Mutating an antibody Fv against human RecQ-mediated genome instability protein 2

The starting design paired a heavy and a light variable domain: VH: QVQLQESGPGLVKPSETLSLTCTVSGFDIRKDNLHWVRQAPGKGLEWLGVIYSSGTTDYNTPFTSRLTISVDTSKNQFSLKLSSVTAADTAVYYCARSYISTFDHWGQGTLVTVSS VL: EIVLTQSPDFQSVTPKEKVTITCRASQSYQGGLHWYQQKPDQSPKLLIKHTTRLVSGIPSRFSGSGSGTDFTLTINSLEAEDAATYYCQQRVNYIYTFGQGTKLEIK

Its target was human RecQ-mediated genome instability protein 2: AAAADSFSGGPAGVRLPRSPPLKVLAEQLRRDAEGGPGAWRLSRAAAGRGPLDLAAVWMQGRVVMADRGEARLRDPSGDFSVRGLERVPRGRPCLVPGKYVMVMGVVQACSPEPCLQAVKMTDLSDNPIHESMWELEVEDLHRNIP

Backbone model:
């Protein structure tokens, strides 16, 4: 449950702070992720830094195809799939090929094609600056995480 | 160590199809985006297209009707087919791997001459 | 589709001189710009990624700067081995584009 995730994984009487969801590109999940369901981590060994826990992520992409509760999206680094869209608020028309969207979701798979279980989706198509800036936003975030 | 190596015929007749293969090693071909780039003699670099790890492709606009990029994961290879070639397609052809919008590894290149 | 225009096309330079190469994009794009070096009969080599980030193993005399439509590669105290052709590159709307190149020769 959403309220209960503040209680998961912690010792009795200790509440662990939740990190904000990481911004990632599809290729980072595909090439740099390790572990498995429930325990994904993003390796930074090539930069000489420790790994980051992956649970929830923000990703953006252009809708390549969509069918019912699933979609394939494309970001600057490649494709990823999103499932569970039937659980995102109804009446959002952003599941149309060519739309540019932002998804918050839980990592389900990383390779060969990254897959998210969606929690939130937002249509970003009205302002093209979002798409042009995404790669830089991801780069800036990762440079600033110790 | 990451390696990419182009192979294929060095001479192709006009109107025929140019076919090249890139053999890769030192990385999992299924996890990477793979590109073809060419360079006409004495000229600059020209990107042709990419095959994504998903198997989908994007091609540079002038080549959308003539270019096919495909992958054979069992052989660690990906391929270029460029149909209806002319002398303007004479170039050194490179295969390359990308990471986050950059080309971080390149093959040695192979010269293909289009001549009757 | 974006066009990258480099300046100059060619420059003959003296060792230890500071050299500046420019790249101008026809449209503004925020995703950064990358620089490559290509020596004769060799494959291109990535020097600078994301406008300012020096690639591991590349000498510190190389640096990059810029934003929007105007970008610069700088070589401080040029060495003879830096004779090469230099290319800028961006990816915009899933299309990869190179500048036309700048050839540096050493006197």
């Amino acid at each position: 449950a959403a309220a209960a995730d503040s209680f998961s994984g912690g010792p009795a009487g200790v509440r662990l702070p939740r990190s904000p969801p990481l911004k990632v590109l599809a290729e980072q999940l595909r090439r740099d992720a390790e572990g498995g369901p429930g325990a994904w981590r993003l390796s930074r060994a090539a930069a000489g830094r420790g790994p980051l826990d992956l649970a929830a992520v923000w990703m953006q992409g252009r809708v390549v195809m969509a069918d019912r509760g699933e979609a394939r999206l494309r970001d600057p680094s490649g494709d990823f799939s999103v499932r569970g869209l039937e659980r995102v608020p109804r009446g959002r028309p952003c599941l149309v090929p060519g739309k540019y969207v932002m998804v918050m979701g839980v990592v389900q798979a990383c390779s060969p094609e990254p897959c998210l279980q969606a929690v939130k989706m937002t249509d970003l198509s009205d302002n093209p600056i979002h798409e042009s800036m995404w790669e830089l936003e991801v780069e800036d975030l990762h440079r600033n995480i110790p | 160590q990451v390696q990419l190596q182009e192979s294929g015929p060095g001479l192709v007749k006009p109107s025929e199809t140019l076919s090249l293969t890139c053999t890769v090693s030192g990385f999992d071909i299924r996890k990477d985006n793979l590109h073809w780039v060419r360079q006409a003699p004495g000229k600059g670099l020209e990107w042709l297209g990419v095959i994504y790890s998903s198997g989908t492709t994007d091609y540079n606009t002038p080549f959308t009707s003539r270019l096919t990029i495909s992958v054979d994961t069992s052989k660690n290879q990906f391929s270029l087919k460029l149909s209806s070639v002319t002398a303007a397609d004479t170039a050194v052809y490179y295969c390359a791997r990308s990471y986050i919008s950059t080309f971080d590894h390149w093959g040695q290149g192979t010269l293909v001459t289009v001549s009757s | 589709e974006i066009v990258l225009t480099q300046s100059p096309d060619f420059q003959s330079v003296t060792p230890k001189e500071k050299v500046t190469i420019t790249c101008r994009a026809s449209q503004s794009y925020q995703g950064g710009l990358h620089w490559y070096q290509q020596k004769p009969d060799q494959s291109p080599k990535l020097l600078i990624k994301h406008t300012t980030r020096l690639v591991s193993g590349i000498p510190s005399r190389f640096s990059g700067s810029g934003s929007g439509t105007d970008f610069t590669l700088t070589i401080n105290s040029l060495e003879a081995e830096d004779a090469a052709t230099y290319y800028c590159q961006q990816r915009v709307n899933y299309i990869y584009t190179f500048g036309q190149g700048t050839k540096l020769e050493i006197k």

Every structure and every verdict on binding came from computation, not measurement. Numbering runs sequentially along each chain, not by an antibody scheme. Binder residues are marked heavy or light, and all others belong to the target.

As modelled, the first heavy loop lay against the helical Arg30 and Arg31, while the second met the strand residues Arg74 and Asp79. The third reached between Glu27 and Glu135. The light chain followed the helical surface from Glu131 to Arg143 and also touched Arg74 and Pro76. Each mutant was made from, and compared with, the best design so far, called the reference.

1. Scoring of light Q30G, G31K and R91S placed the mutant about level with the reference in predicted binding. Light Lys31 gained a salt bridge to Glu135, but the shortened light residues 30 and 91 gave up packing against Met133 and Pro76. Gain and losses may have cancelled, and the starting design remained the reference.

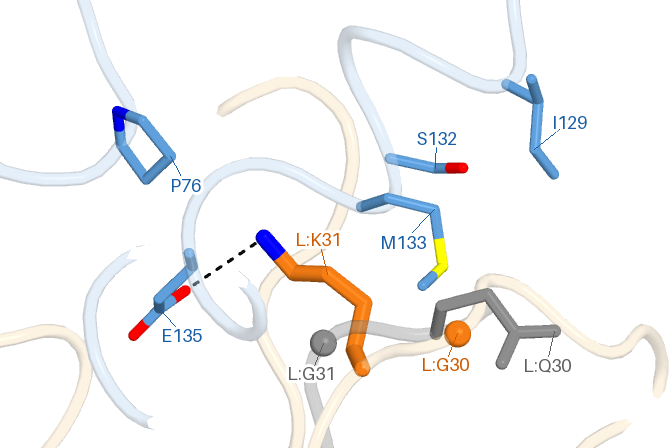
Light Q30G and G31K are shown near target Ser132, Met133 and Glu135, with old side chains gray, new ones orange and target residues blue. Here and below, any dashes link polar atoms that lie close in one sampled model; the text follows the consensus of the predictions, so the two can differ.

2. Introduced together, heavy I100L with light Q30S and R91M was a large setback for predicted binding. The original side chains had rested against Leu25 and Glu135, Met133, and Pro76, respectively. The mutant could not be placed reliably on the target, so its contacts offered no explanation.

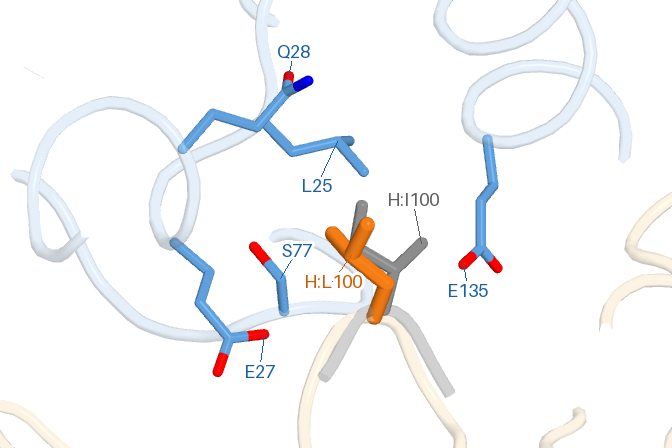
Heavy I100L is shown with target Leu25, Glu27 and Glu135.

3. Next, heavy Y99E was examined, and predicted binding was greatly enhanced. The tyrosine had lain against Glu27 and Arg31 and hydrogen-bonded to target Asp32. The glutamate sat near Glu27, a like-charge pairing unlikely to help. However, heavy Ile100 gained packing against Pro76 and Ser77, suggesting that removing the bulky ring let the loop settle better. This mutant became the reference.

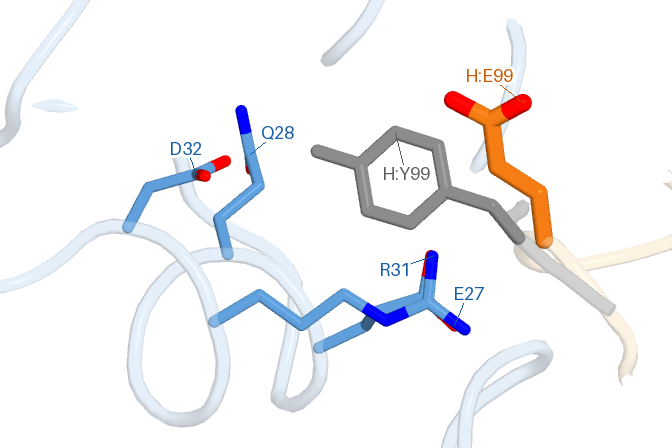
Heavy Y99E is shown with target Glu27, Arg31 and Asp32.

4. Scoring of heavy E99K put its predicted binding roughly level with the reference. The lysine only grazed Glu27 and Arg31, and heavy Ser98 lost its backbone hydrogen bond to Arg31. Since reversing the charge mattered so little, the earlier gain probably came from losing the tyrosine. The glutamate was kept.

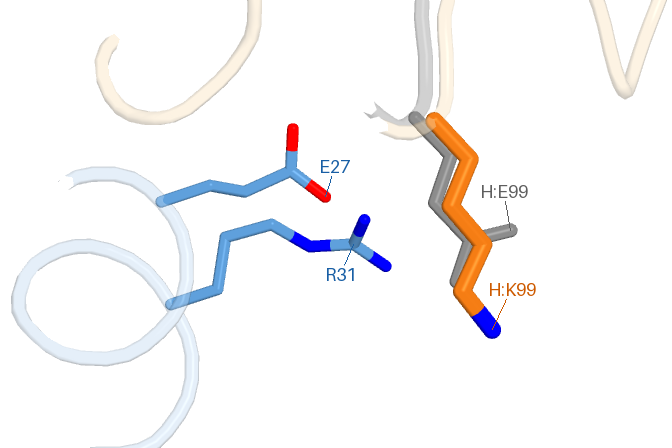
Heavy E99K is shown with target Glu27 and Arg31.

5. Introduced into the reference, heavy E99K with light G31K and R53T was predicted to be a severe setback. Light Arg53 had formed a salt bridge with Glu139, which threonine cannot reproduce. That loss may have contributed, but no dependable arrangement emerged, and the mutations' effects could not be separated.

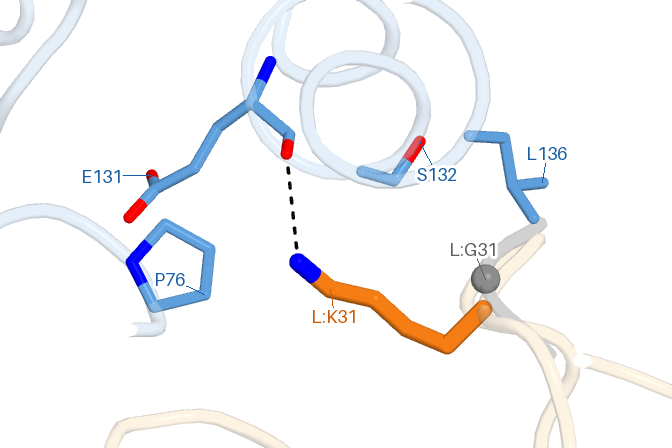
Light G31K is shown with target Glu131, Ser132 and Leu136.

6. Heavy S98W and D104Y were examined with light H50N, and computed binding was diminished. Heavy Trp98 kept the backbone bond to Arg31 and reached Pro76 and Ser77, while heavy Ile100 lost packing on Leu25 and Pro76, perhaps crowded by the new ring. Heavy Tyr104 found no lasting contact. Light Asn50 exchanged the histidine's packing on Glu135 and Glu139 for a hydrogen bond to Glu139.

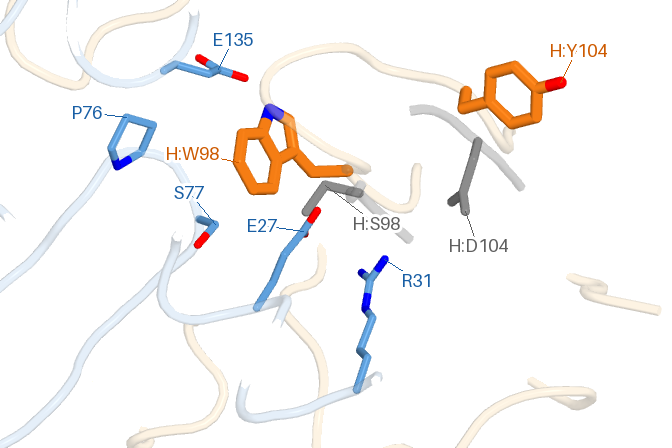
Heavy S98W and D104Y are shown with target Arg31, Pro76 and Ser77.

7. Scoring of heavy I100R with light Q30W placed predicted binding below the reference. The arginine gained a salt bridge to Glu139 but lost the isoleucine's packing against Pro76, Ser77 and Glu135. The tryptophan touched Ile129 and Met133, as the glutamine had. The added charge pair apparently did not repay the lost fit, though either mutation could have been responsible.

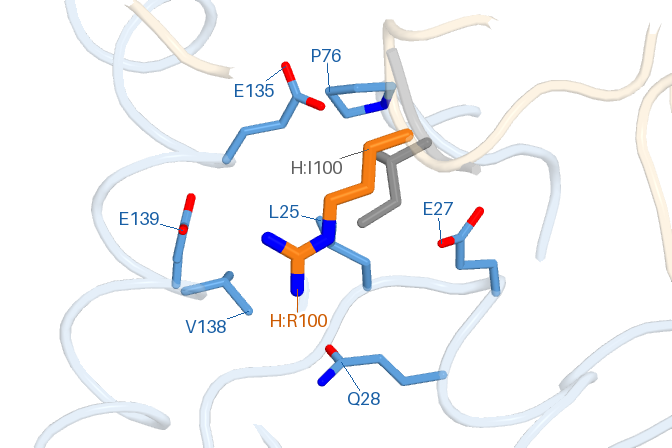
Heavy I100R is shown with target Leu25, Glu27, Glu135 and Glu139.

8. Introduced alone, light R53Y was an essentially neutral change for predicted binding. The arginine had paired with Glu139 but sat near the like-charged Arg143. The tyrosine lay against both and hydrogen-bonded to Asp140, plausibly trading away an attraction and a repulsion together. The reference kept its arginine.

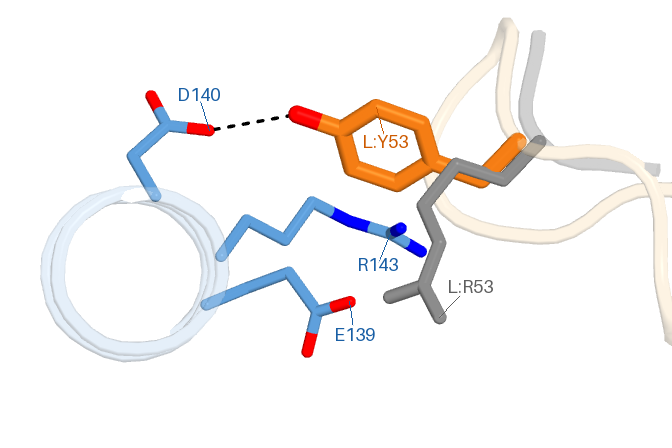
Light R53Y is shown with target Glu139, Asp140 and Arg143.

9. When heavy D32E and E99A were examined, predicted binding was slightly enhanced. Heavy Glu32 preserved the salt bridge to Arg31, and heavy Ala99 made little contact but removed a negative charge beside Glu27. Either the longer acid or the relieved repulsion could explain the small gain. Both mutations were carried forward.

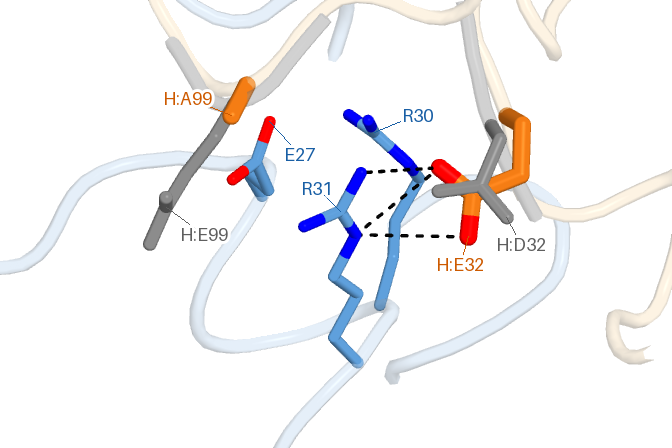
Heavy D32E and E99A are shown with target Glu27, Arg30 and Arg31.

10. Scoring of heavy Y52G placed it far below the reference in predicted binding. The tyrosine had covered Arg74 and Gly78, and without it the binder had no trustworthy placement. Glycine offers no side chain and loosens the backbone, so the ring probably supplied important packing or loop support.

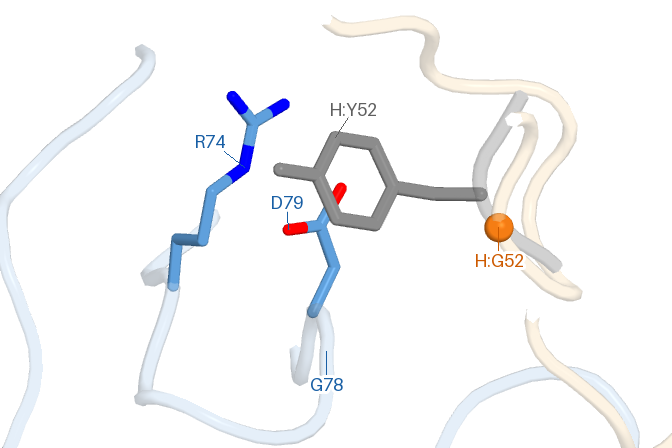
Heavy Y52G is shown with target Arg74, Gly78 and Asp79.

11. Introduced by itself, heavy T56I was a major setback for modelled binding. The threonine had hydrogen-bonded to Arg74 and Asp79. Isoleucine is similarly branched but larger and lacks a hydroxyl, which likely suited this charged patch poorly. The mutant's position was too uncertain to confirm that.

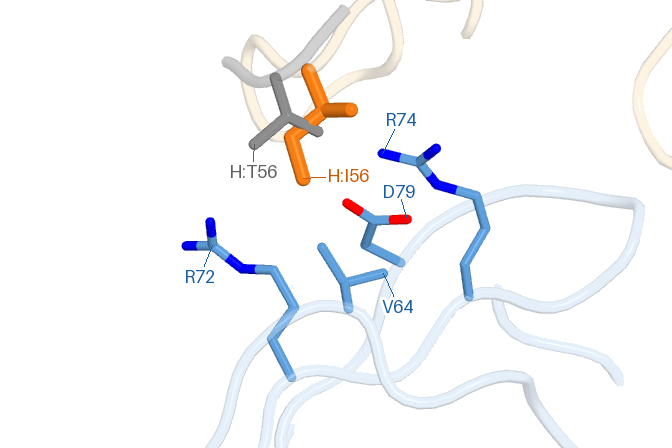
Heavy T56I is shown with target Arg72, Arg74 and Asp79.

12. Light Q30G was then examined alone, and predicted binding was largely unaffected. Packing against Met133 faded, while a backbone hydrogen bond to Ser132 shifted from light Gly31 to light Tyr29. The glutamine side chain therefore seemed to contribute little, although it stayed in the reference.

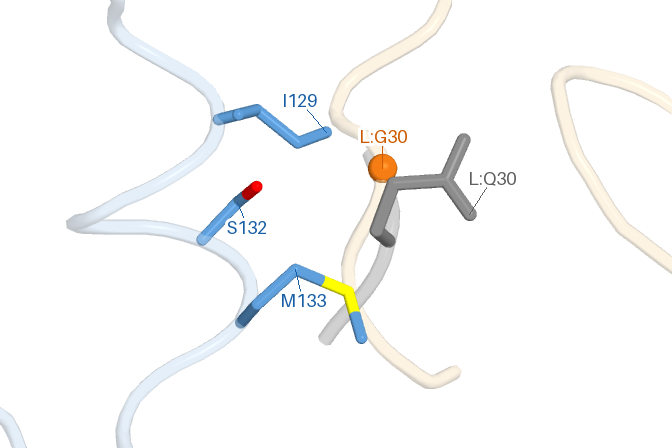
Light Q30G is shown with target Ile129, Ser132 and Met133.

13. Scoring of heavy I100T with light G32I and Y94F placed predicted binding above the reference. Heavy Thr100 gave up some packing but kept the backbone bond to Glu27 and added a hydrogen bond to Glu135. Light Ile32 rested against that same glutamate, where glycine had offered little. Light Phe94 lost the tyrosine's hydrogen bond to Glu131 but added Val64 to its packing on Arg62 and Arg74. Any of these could have helped, and all were carried forward.

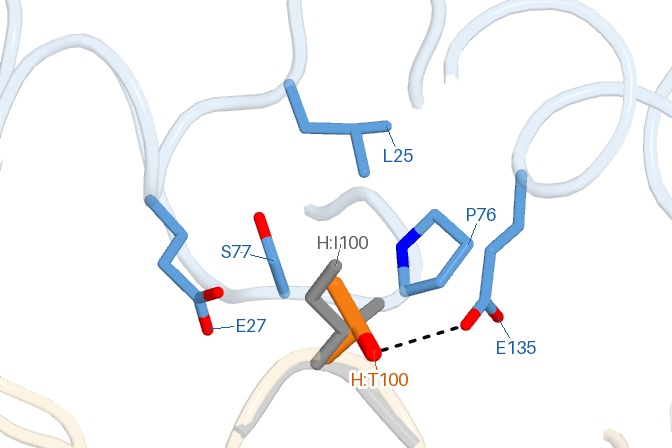
Heavy I100T is shown with target Glu27, Ser77 and Glu135.

14. Introduced as a pair, heavy T100K and light Q30F were a large setback for computed binding. The threonine had engaged Glu27, Ser77 and Glu135, and the glutamine Met133, but the mutant's contacts could not be established. As with arginine earlier, a long cation may have fitted heavy position 100 poorly, though both mutants also placed an aromatic ring at light position 30.

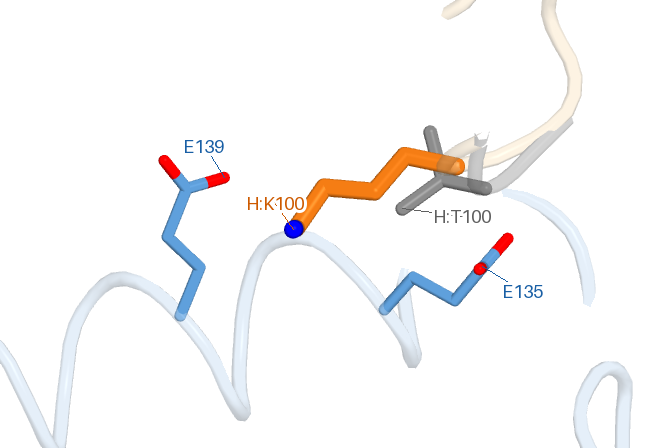
Heavy T100K is shown with target Glu135 and Glu139, the old binder overlaid on the new pose.

15. Heavy A99K was examined with light R91K, and predicted binding was diminished. Unlike the alanine, heavy Lys99 pressed against the like-charged Arg31. Light Lys91 hydrogen-bonded to the Pro76 backbone, replacing the arginine's packing there and its bond to the Asp75 backbone. Lysine had been tolerated at heavy position 99 before, which cast suspicion on the light mutation, although the background had since changed.

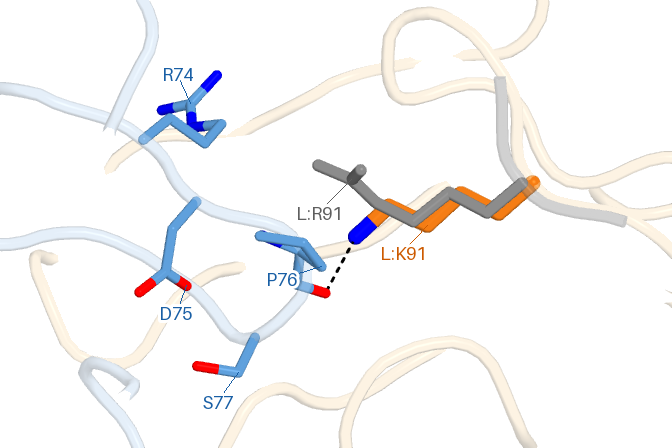
Light R91K is shown with target Asp75, Pro76 and Ser77.

16. Scoring of light G31I put expected binding below the reference. The glycine had skimmed Leu136, and the isoleucine merely brushed Ser132 and Met133. Its neighbours gained contacts, but the heavy chain lost packing on Ser111 and hydrogen bonds to Pro112 and Arg31. The added bulk may have shifted the whole Fv.

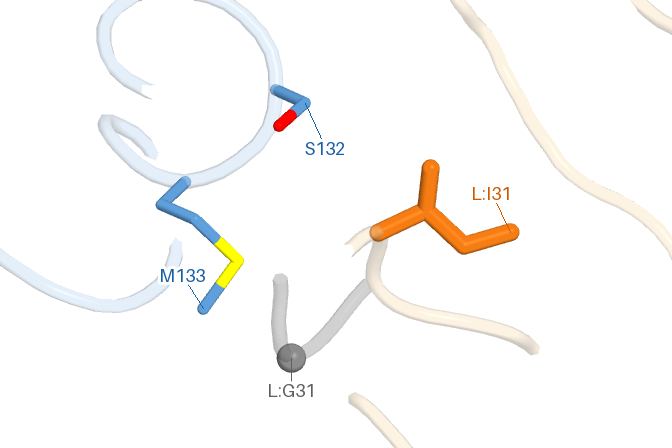
Light G31I is shown with target Ser132 and Met133, the old binder overlaid on the new pose.

17. Introduced together, heavy S54K and D58E were predicted to be a severe setback. The serine had hydrogen-bonded to Asp79 and touched Glu113, and the aspartate had formed a salt bridge with Arg74. Longer side chains may have disrupted this polar network, but no reliable complex was available to show how.

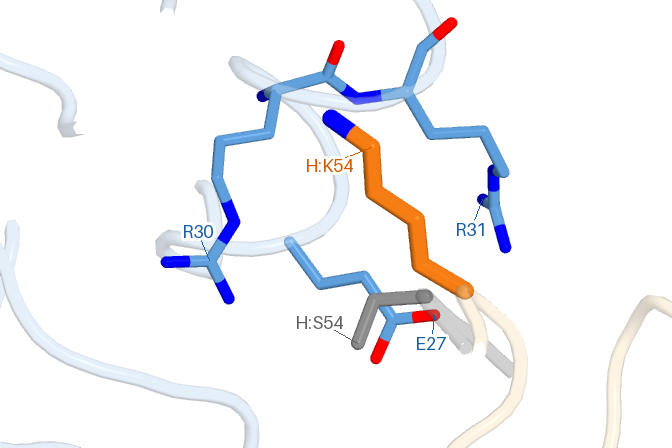
Heavy S54K is shown with target Glu27, Arg30 and Arg31, the old binder overlaid on the new pose.

18. When light Y29T and F94Q were examined, modelled binding was diminished. Light Thr29 scarcely reached Ser132, where the tyrosine had packed. Light Gln94 retained contact with Arg74 but not Arg62 or Val64. Lost aromatic surface at either site was a plausible cause.

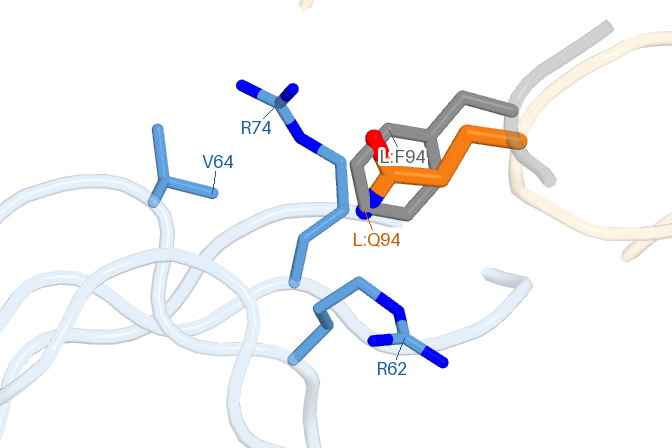
Light F94Q is shown with target Arg62, Val64 and Arg74.

The best design was mutant 13, which differed from the start by heavy D32E, Y99A and I100T and light G32I and Y94F. Its interface was modelled with confidence, and its predicted binding was far better than that of the starting design.

Its sequence was: VH: QVQLQESGPGLVKPSETLSLTCTVSGFDIRKENLHWVRQAPGKGLEWLGVIYSSGTTDYNTPFTSRLTISVDTSKNQFSLKLSSVTAADTAVYYCARSATSTFDHWGQGTLVTVSS VL: EIVLTQSPDFQSVTPKEKVTITCRASQSYQGILHWYQQKPDQSPKLLIKHTTRLVSGIPSRFSGSGSGTDFTLTINSLEAEDAATYYCQQRVNFIYTFGQGTKLEIK

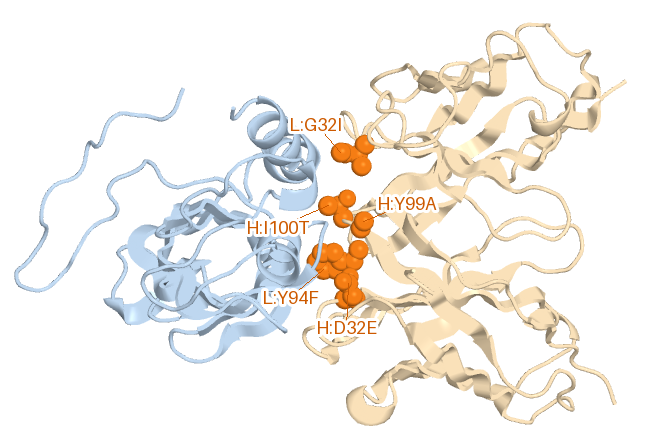
The whole final complex is shown with the target pale blue, the binder pale orange and side chains that differ from the start as orange spheres.

Overall, the predictions favored preserving the second heavy loop over Arg74 and Asp79, with an aromatic ring at heavy 52 and a hydroxyl at heavy 56. Short polar residues at heavy 54 and 58 also appeared preferable, though they were changed only together. Beside Glu27 and Arg31, the clearest gain came from removing the tyrosine at heavy 99, where alanine sufficed, while an acid at heavy 32 paired with Arg31.

On the evidence of combined mutations, the predictions also favored threonine at heavy 100 and isoleucine at light 32 around Glu135, arginine at light 91 against Pro76, and an aromatic ring at light 94 over Arg62, Val64 and Arg74. Light 30 tolerated glycine, and light 53 tolerated tyrosine. They argued against isoleucine in place of light Gly31 and, less certainly, against long cations at heavy 100. Mutants whose new side chains added salt bridges to the acidic helix while packing was lost showed no predicted gain, so close fit appeared to matter more than extra charge.